# Designing an antibody against MliC

The surface of MliC covered here is a set of neighboring β-strands, the loops beside them and the edge of a helix. It offers a binder hydrophobic side chains, exposed backbone and several charged groups. MliC is a membrane-bound inhibitor of c-type lysozyme from Enterobacterales, and the binder is an antibody Fv.

Target sequence: MKKMLLAVLALGLTGCVNPYNYREDQKPEALFSTSRDASDVQQCILAAWQNTPLMSAILQQKTGMYYSVLASGDNVDVYSDNGRTLIKFYSLRGSLDITNGKEKRISGIKSCL

Starting heavy and light variable domains: VH: EVQLQQSGAELVKPGASVKLSCKASGYNLYIILAYWVKQRPGQGPEWIGEIDYEYGVTKFNEKFKSKATLTVDKSSSTAYIQLSSLTSEDSAVYYCSSYILPTNSPHGREYWGQGTTLTVSS VL: DVVMTQTPKFLLVSAGDRVTITCKASQSVRNKVAWYQQKPGQSPKLLIYYASKRATGVPDRFTGSGYGTDFTFTISAVQAEDLAVYFCQQSYSDTLTFGGGTKLEIK

Predicted complex (target, then binder):
């Protein structure tokens, strides 16, 4: 019972991209840099994505060094590295992206650089 | 080994334009941005501006906004600065700098080119 | 633009001496100050960022401190290879600005 339950749990966790593992399991869709503080950039992106939410809840999260904004598979990490603020954008949206969701997310990020 | 290689020294006449280049070499790298610095002998560096490689978004020191044009060619990993309406005040060493990180790392480092000497002389 | 006033402009010291260089910003730049070393004929090299953090590979003798408008850079025991010009730089404002530099010579 305990070993079989543990195995099922492990399999279920390793197969999905989620708000806690996307940076390890995906390649960034886009990268940016700015001299602005990471926390200020996160707040700016949060507001920008809330103005164009694309039918998603727009959430913020802090995980270790990462100031993140999450939008149902459109996730951005903002963090400090050697005196620069780096921004990594990840998206589950495919190449077909009929609503241009990736470009709209990126437009929001670009407005905060 | 990651390197930034800048184009060679330029000797130009007043009123001309010049385009200087800065090429990043290496594989499996993200080149985030390029920025340019002007340095005259015995003076501190002056930041001209920066450009991101992905979308060409620029920021400028207002002093240089009408003097300099920044571009990138993403496919060749090369950044460019074009300086227009040259005067003797534009004679300087021009450095490029880029923040570059491996594709599988959150950590990068700042790289500098060797500098390009521009001489504006009649 | 934020003006970075760097002092002194020139230092002549002996090997082993403690060196202190200061920068004053014309307005608060929080901790967004970097210190660069430029050896003769070379491009600048980042030593310190965020006022006090050493960049990768920078020896422990290089330190920085400060917040707001007043910043200090120190070399605890100067070595012959430290002959260079040192610059402070702020990155808080939209326009990055450098100090005028401090030329360090070793007698």
């Amino acid at each position: 019972m305990k070993k079989m339950l543990l195995a099922v749990l492990a399999l279920g966790l390793t197969g999905c991209v989620n708000p806690y593992n996307y940076r390890e399991d995906q390649k960034p869709e886009a990268l940016f840099s700015t001299s602005r503080d990471a926390s200020d950039v996160q707040q700016c992106i949060l507001a920008a994505w809330q103005n164009t939410p694309l039918m998603s809840a727009i959430l913020q999260q802090k995980t270790g060094m990462y100031y993140s904004v999450l939008a149902s598979g459109d996730n951005v990490d903002v963090y400090s590295d050697n005196g620069r603020t780096l921004i990594k954008f990840y998206s589950l949206r495919g190449s077909l992206d009929i609503t241009n969701g990736k470009e709209k997310r990126i437009s929001g990020i670009k407005s905060c650089l | 080994e990651v390197q930034l290689q800048q184009s060679g020294a330029e000797l130009v006449k007043p009123g001309a334009s010049v385009k200087l280049s800065c090429k990043a070499s290496g594989y499996n790298l993200y080149i985030i941005l390029a920025y340019w610095v002007k340095q005259r002998p015995g003076q501190g560096p002056e930041w001209i501006g920066e450009i991101d490689y992905e979308y060409g978004v620029t920021k400028f020191n207002e002093k240089f906004k009408s003097k300099a044009t920044l571009t990138v060619d993403k496919s060749s990993s090369t950044a460019y600065i074009q300086l227009s309406s040259l005067t003797s005040e534009d004679s300087a060493v021009y450095y490029c700098s880029s923040y570059i990180l491996p594709t599988n790392s959150p950590h990068g480092r700042e790289y500098w080119g060797q500098g390009t000497t521009l001489t504006v002389s009649s | 633009d934020v003006v970075m006033t760097q002092t002194p402009k020139f230092l002549l010291v002996s090997a082993g001496d403690r060196v202190t260089i200061t920068c004053k910003a014309s307005q608060s730049v929080r901790n967004k100050v970097a210190w660069y070393q430029q050896k003769p004929g070379q491009s600048p090299k980042l030593l310190i960022y965020y006022a006090s953090k050493r960049a990768t590979g920078v020896p422990d003798r290089f330190t920085g401190s400060g917040y707001g408008t007043d910043f200090t850079f120190t070399i605890s025991a100067v070595q012959a290879e430290d002959l260079a010009v040192y610059f402070c730089q702020q990155s808080y404002s939209d326009t990055l600005t450098f100090g005028g530099g401090t030329k360090l010579e070793i007698k």

Residues are numbered sequentially along each chain, not by an antibody scheme. Binder residues are labelled heavy or light, and all others belong to the target. Every structure and binding outcome here comes from calculation rather than measurement.

At the start, heavy CDR-H1 and CDR-H2 cover the Leu31–Ser33 strand, CDR-H3 gathers around Asp81 and Asn82, and the light chain reaches Asp37, Ser80 and Gly83. Each trial is compared with the baseline, the best design so far.

## Trial 1: methionine in place of light Arg30, tyrosine in place of light Ser91

This pair is predicted to be neutral, and the baseline stands. Light Arg30 forms a salt bridge with Asp37, whereas methionine finds no lasting contact. Light Ser91 grazes Ser35, and tyrosine only brushes Ser35 and Gly83. The salt bridge may be dispensable because light Lys32 also pairs with Asp37.

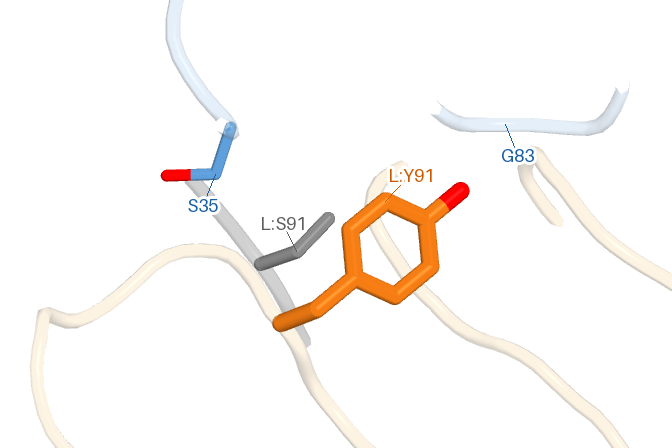
Tyrosine in place of light Ser91 near Ser35 and Gly83, with the old side chain gray, the new one orange and target residues blue. Only one of the repeated predictions is pictured each time, with dashes for its possible hydrogen bonds; some don't hold up in repeat predictions, and the text doesn't count them.

## Trial 2: phenylalanine in place of heavy Lys59

The calculation disfavors this mutation, so it is dropped. The lysine in CDR-H2 skims Ser35, while phenylalanine packs against Leu113. That hydrophobic pairing looks reasonable, and the contacts do not explain the result.

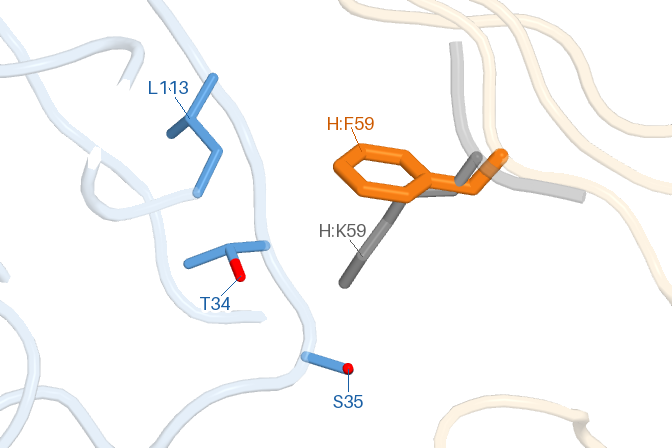
Phenylalanine in place of heavy Lys59, with Thr34, Ser35 and Leu113.

## Trial 3: phenylalanine in place of heavy Tyr99

This mutation is predicted to be strongly deleterious and is discarded. Heavy Tyr99, in CDR-H3, hydrogen-bonds to Asp81, its backbone and Asn82, and packs against both residues as well as Arg84 and Leu86. With phenylalanine, no reliable bound structure emerges. Only a hydroxyl is removed, so this particular baseline may depend on its hydrogen bonds.

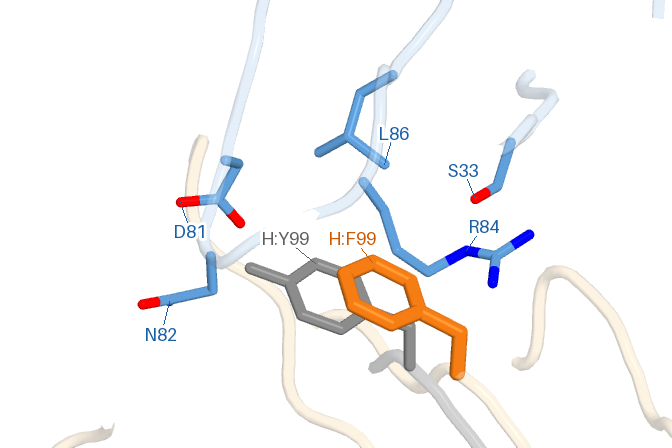
Phenylalanine in place of heavy Tyr99, with Ser33, Asp81, Asn82, Arg84 and Leu86.

## Trial 4: lysine in place of heavy Tyr99, histidine in place of light Tyr50

Together these are expected to hurt greatly, and neither is kept. Besides changing the residue at the Asp81 loop, the trial replaces a CDR-L2 tyrosine that hydrogen-bonds to Ser80 and rests on Gly83. The complex is too uncertain to read new contacts or divide the blame.

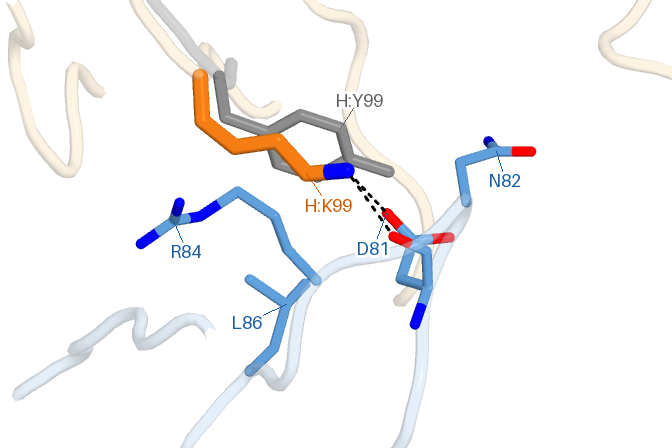
Lysine in place of heavy Tyr99, with Asp81, Asn82, Arg84 and Leu86.

## Trial 5: asparagine in place of heavy Asp52

This mutation is predicted to be beneficial and enters the baseline. The aspartate in CDR-H2 hardly meets Phe32. Asparagine packs against it and hydrogen-bonds to the backbone of Leu31, while heavy Tyr55 gains contact with Ala30. A neutral amide can donate a hydrogen bond and is easier to bury than a carboxylate, which probably suits this strand.

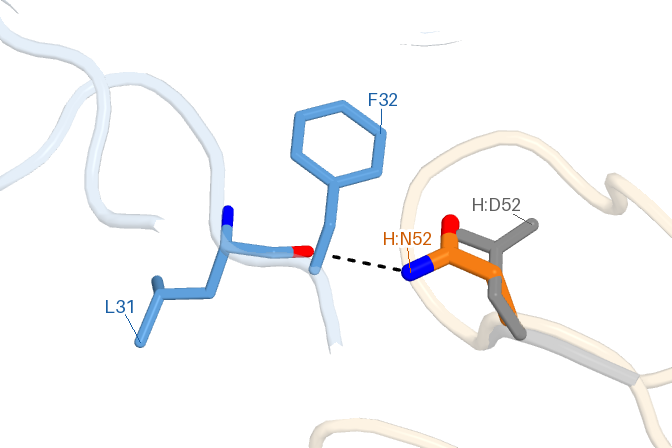
Asparagine in place of heavy Asp52, with Leu31 and Phe32.

## Trial 6: tyrosine in place of light Leu96

Tyrosine here is expected to hurt, so leucine stays. The leucine in CDR-L3 has no persistent target contact. Tyrosine reaches Ser35, and heavy Ile32 and heavy Leu101 gain packing on Leu86. These additions leave the outcome unexplained: more contact need not mean better predicted binding.

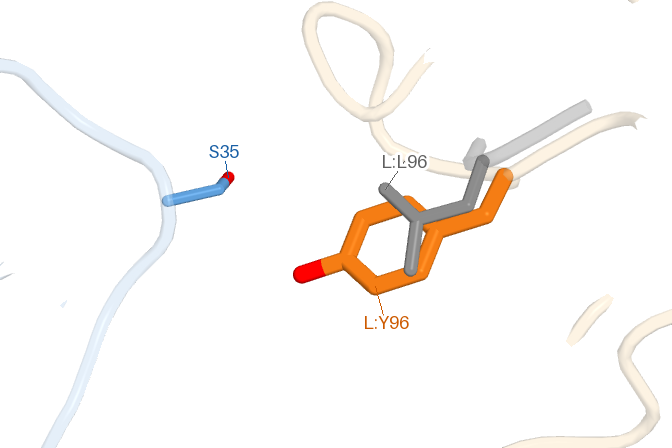
Tyrosine in place of light Leu96, with Ser35.

## Trial 7: asparagine in place of heavy Tyr55

The calculation shows no clear preference, and the baseline keeps tyrosine. Its ring lies against Ala30, Phe32, Ile106 and Lys110. Asparagine only grazes Phe32 and Lys110, and heavy Val57 loses its packing on Lys110. Contact with the helix therefore seems to contribute less than its extent suggests.

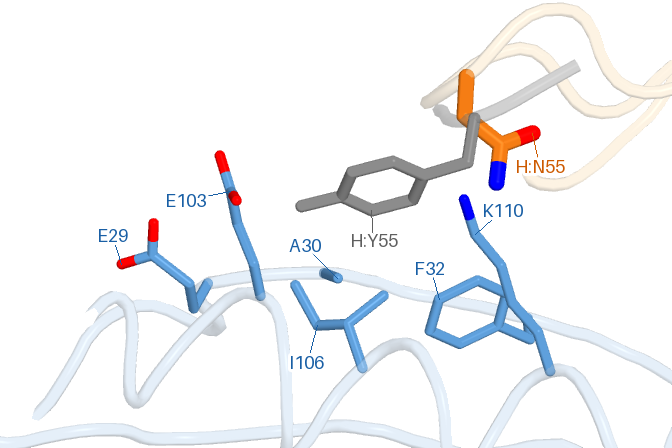
Asparagine in place of heavy Tyr55, with Ala30, Phe32, Ile106 and Lys110.

## Trial 8: glutamate in place of heavy Gly108, glutamate in place of light Ser91

The pair is strongly disfavored by the calculation and is set aside. Heavy Gly108 hydrogen-bonds through its backbone to Asp81 and Asn82, while light Ser91 just brushes Ser35. The mutant gives no trustworthy complex. Replacing glycine with an acidic side chain beside Asp81 could cause crowding and repulsion, but neither mutation is tested alone.

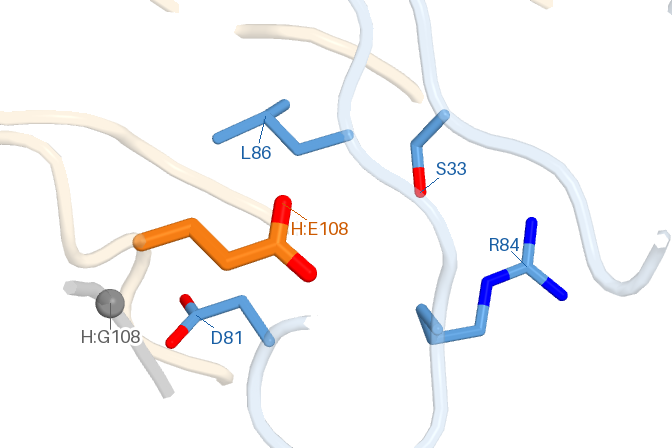
Glutamate in place of heavy Gly108, with Ser33, Asp81, Arg84 and Leu86.

## Trial 9: proline in place of heavy Ile32, serine in place of heavy Glu54

These mutations are expected to help, and both are carried forward. Proline retains the isoleucine's packing on Leu31, Phe32 and Ser33, and may stiffen CDR-H1. The glutamate only skims Glu29, Ala30 and Leu31, whereas serine hydrogen-bonds to the Leu31 backbone and packs on Phe32.

Heavy Asn52 shifts its hydrogen bond from the backbone of Leu31 to that of Ser33. Heavy Val57 gains Leu113, and heavy Tyr55 loses Ala30. Holding the strand's backbone at two points may explain the gain, though neither mutation can claim it alone.

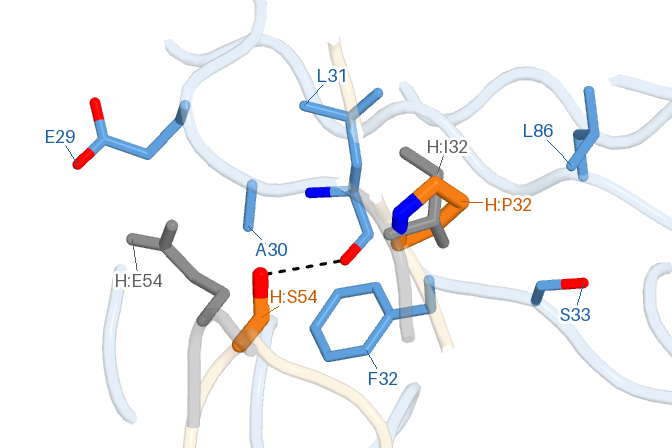
Proline in place of heavy Ile32 and serine in place of heavy Glu54, with Glu29 through Ser33 and Leu86.

## Trial 10: isoleucine in place of heavy Leu29, glutamine in place of heavy Asn52

The calculation favors this pair, which becomes part of the baseline. Neither side chain at heavy position 29 makes steady contact with the target. Glutamine keeps the asparagine's packing on Phe32 and its hydrogen bond to the Ser33 backbone, and also reaches Leu113. Its extra length is a plausible explanation, but an indirect effect of isoleucine remains possible.

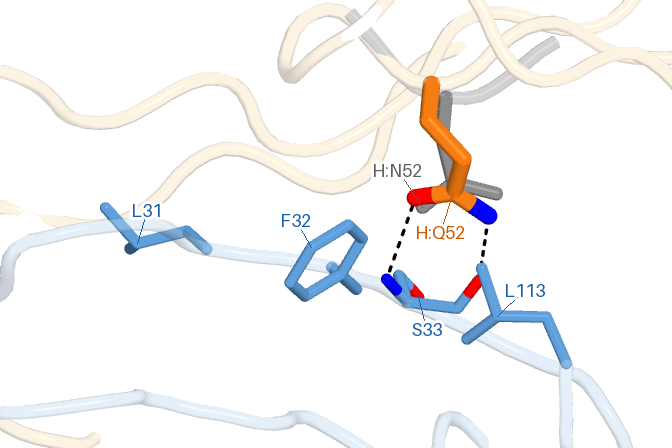
Glutamine in place of heavy Asn52, with Leu31, Phe32, Ser33 and Leu113.

## Trial 11: asparagine in place of heavy Gln52, serine in place of light Tyr50

This combination is predicted to be deleterious, and the baseline is unchanged. Asparagine still packs on Phe32, but loses Leu113 and hydrogen-bonds to the backbone of Leu31 instead of Ser33. Serine gives up the tyrosine's hydrogen bond to Ser80 and only grazes Gly83. Either shortening could be responsible.

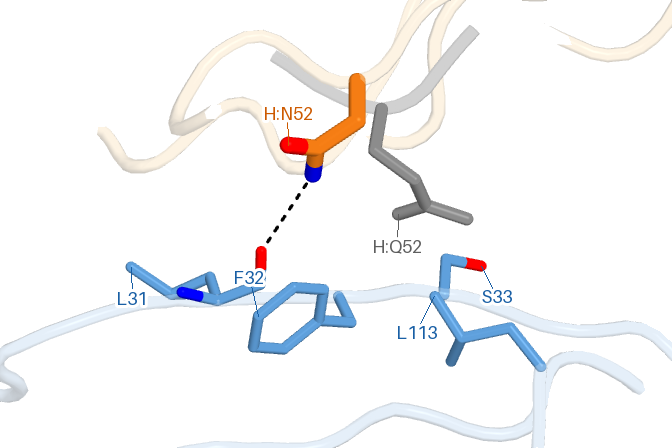
Asparagine in place of heavy Gln52, with Leu31, Phe32, Ser33 and Leu113.

## Trial 12: valine in place of heavy Pro32, alanine in place of heavy Tyr99

The predicted effect is neutral, and neither mutation is adopted. Valine packs on Leu31 through Ser33 as proline does. Alanine abandons the tyrosine's contacts with Asp81, Asn82, Arg84 and Leu86, and merely brushes Ser33. Heavy His107 loses packing on Asp81, while heavy Glu50 gains a salt bridge with Arg84 that may compensate.

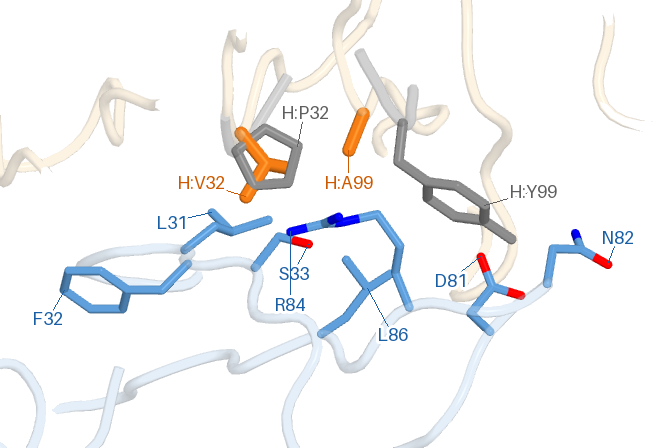
Valine in place of heavy Pro32 and alanine in place of heavy Tyr99, with Leu31 through Ser33, Asp81, Asn82, Arg84 and Leu86.

## Trial 13: phenylalanine in place of heavy Tyr99

On this baseline, the mutation is expected neither to help nor to hurt, and tyrosine remains. Phenylalanine preserves the packing on Asp81, Asn82, Arg84 and Leu86 without the hydrogen bonds, and light Tyr50 loses its bond to Ser80. The same mutation is strongly disfavored in trial 3. The remodelled contacts along Leu31–Ser33 may now make the design less reliant on this hydroxyl.

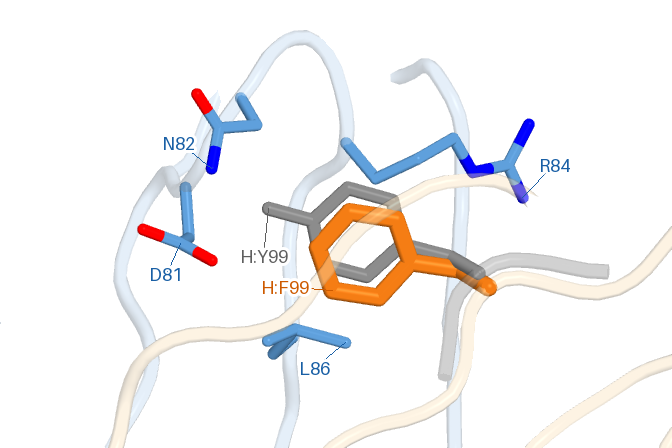
Phenylalanine in place of heavy Tyr99, with Asp81, Asn82, Arg84 and Leu86.

## Trial 14: valine in place of heavy Thr103, aspartate in place of light Asn31

The calculation is indifferent to this pair, so the baseline holds. Neither position, in CDR-H3 and CDR-L1 respectively, contacts the target consistently before or after. Light Lys32 loses a hydrogen bond to the Ser35 backbone, apparently at little cost.

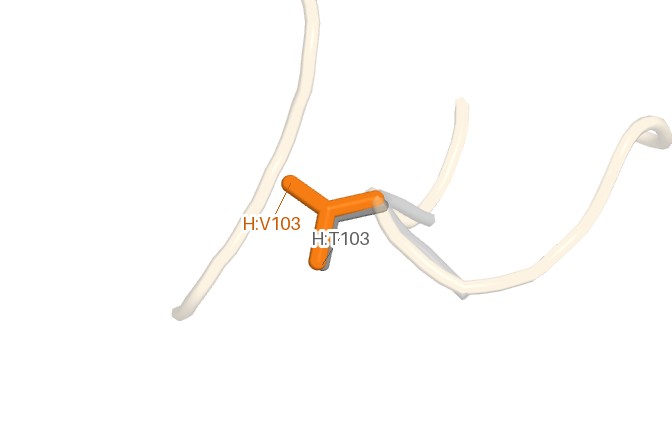
Valine in place of heavy Thr103, with no target residue close enough to draw.

## Trial 15: arginine in place of light Tyr50

Arginine is predicted to be neutral and is not retained. It only grazes Ser80, giving up the tyrosine's hydrogen bond there and its packing on Gly83. Those contacts thus look dispensable. This points toward heavy position 52 as the cause in trial 11, although serine and arginine need not behave alike.

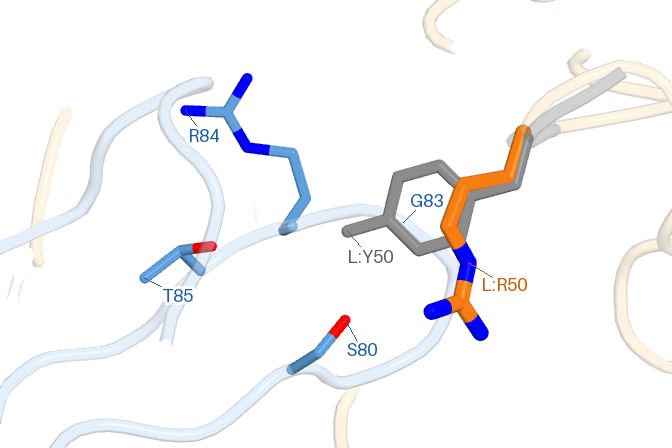
Arginine in place of light Tyr50, with Ser80, Gly83, Arg84 and Thr85.

## Trial 16: glutamate in place of heavy Pro32, arginine in place of light Ser91

These mutations are predicted to be highly deleterious, and both are dropped. Glutamate trades the proline's packing on Phe32 and Ser33 for contact with Leu86 and a hydrogen bond to the Phe32 backbone, while keeping Leu31. Arginine brushes Ser35, as serine does, along with Asn82 and Gly83. Burying a carboxylate between leucines is probably costly, but the arginine may also contribute.

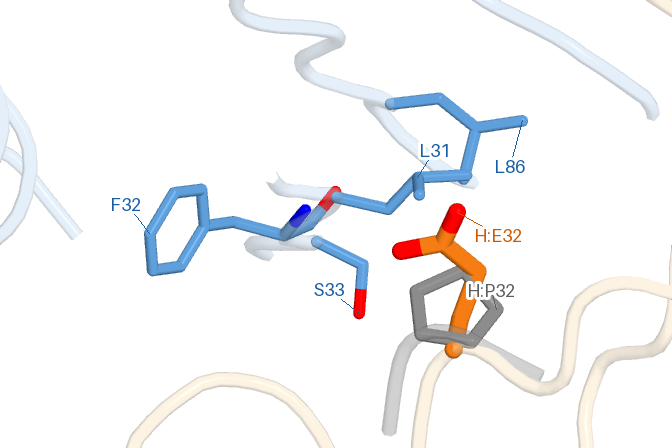
Glutamate in place of heavy Pro32, with Leu31, Phe32, Ser33 and Leu86.

## The final design

The best design comes from trial 10. It carries heavy Ile29, heavy Pro32, heavy Gln52 and heavy Ser54, with the light chain unchanged. The calculation favors it far above the start and models its interface with confidence.

Final sequences: VH: EVQLQQSGAELVKPGASVKLSCKASGYNIYIPLAYWVKQRPGQGPEWIGEIQYSYGVTKFNEKFKSKATLTVDKSSSTAYIQLSSLTSEDSAVYYCSSYILPTNSPHGREYWGQGTTLTVSS VL: DVVMTQTPKFLLVSAGDRVTITCKASQSVRNKVAWYQQKPGQSPKLLIYYASKRATGVPDRFTGSGYGTDFTFTISAVQAEDLAVYFCQQSYSDTLTFGGGTKLEIK

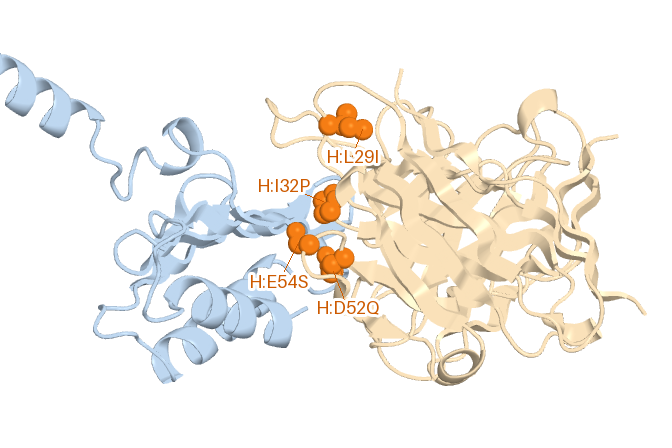
The final complex, with the target pale blue, the binder pale orange and side chains that differ from the start as orange spheres.

## What MliC wants from a binder

The predictions favor a close, uncharged fit along the Leu31–Ser33 strand. Heavy position 52 suits a neutral amide, with glutamine bonding to the Ser33 backbone and reaching Phe32 and Leu113. At heavy position 54, the favored designs use a small hydroxyl side chain to bond to the Leu31 backbone. Heavy position 32 suits a compact nonpolar residue such as proline or valine, with heavy Tyr30 and heavy Leu33 packing alongside.

The other main contact is around Asp81 and Asn82, held by heavy Tyr99, heavy His107 and heavy Gly108, with heavy Pro106 against Met65 and Tyr79. Glycine is the cautious choice at heavy position 108, as is tyrosine at heavy position 99, although the final baseline tolerates its loss. The contacts of heavy Tyr55, light Arg30 and light Tyr50 appear more forgiving.

The calculation disfavors phenylalanine at heavy position 59 and tyrosine at light position 96, despite their added contacts. It also argues against acidic side chains facing the Leu31–Ser33 strand or Asp81, and against charge at light position 91, though most of that evidence comes from paired mutations.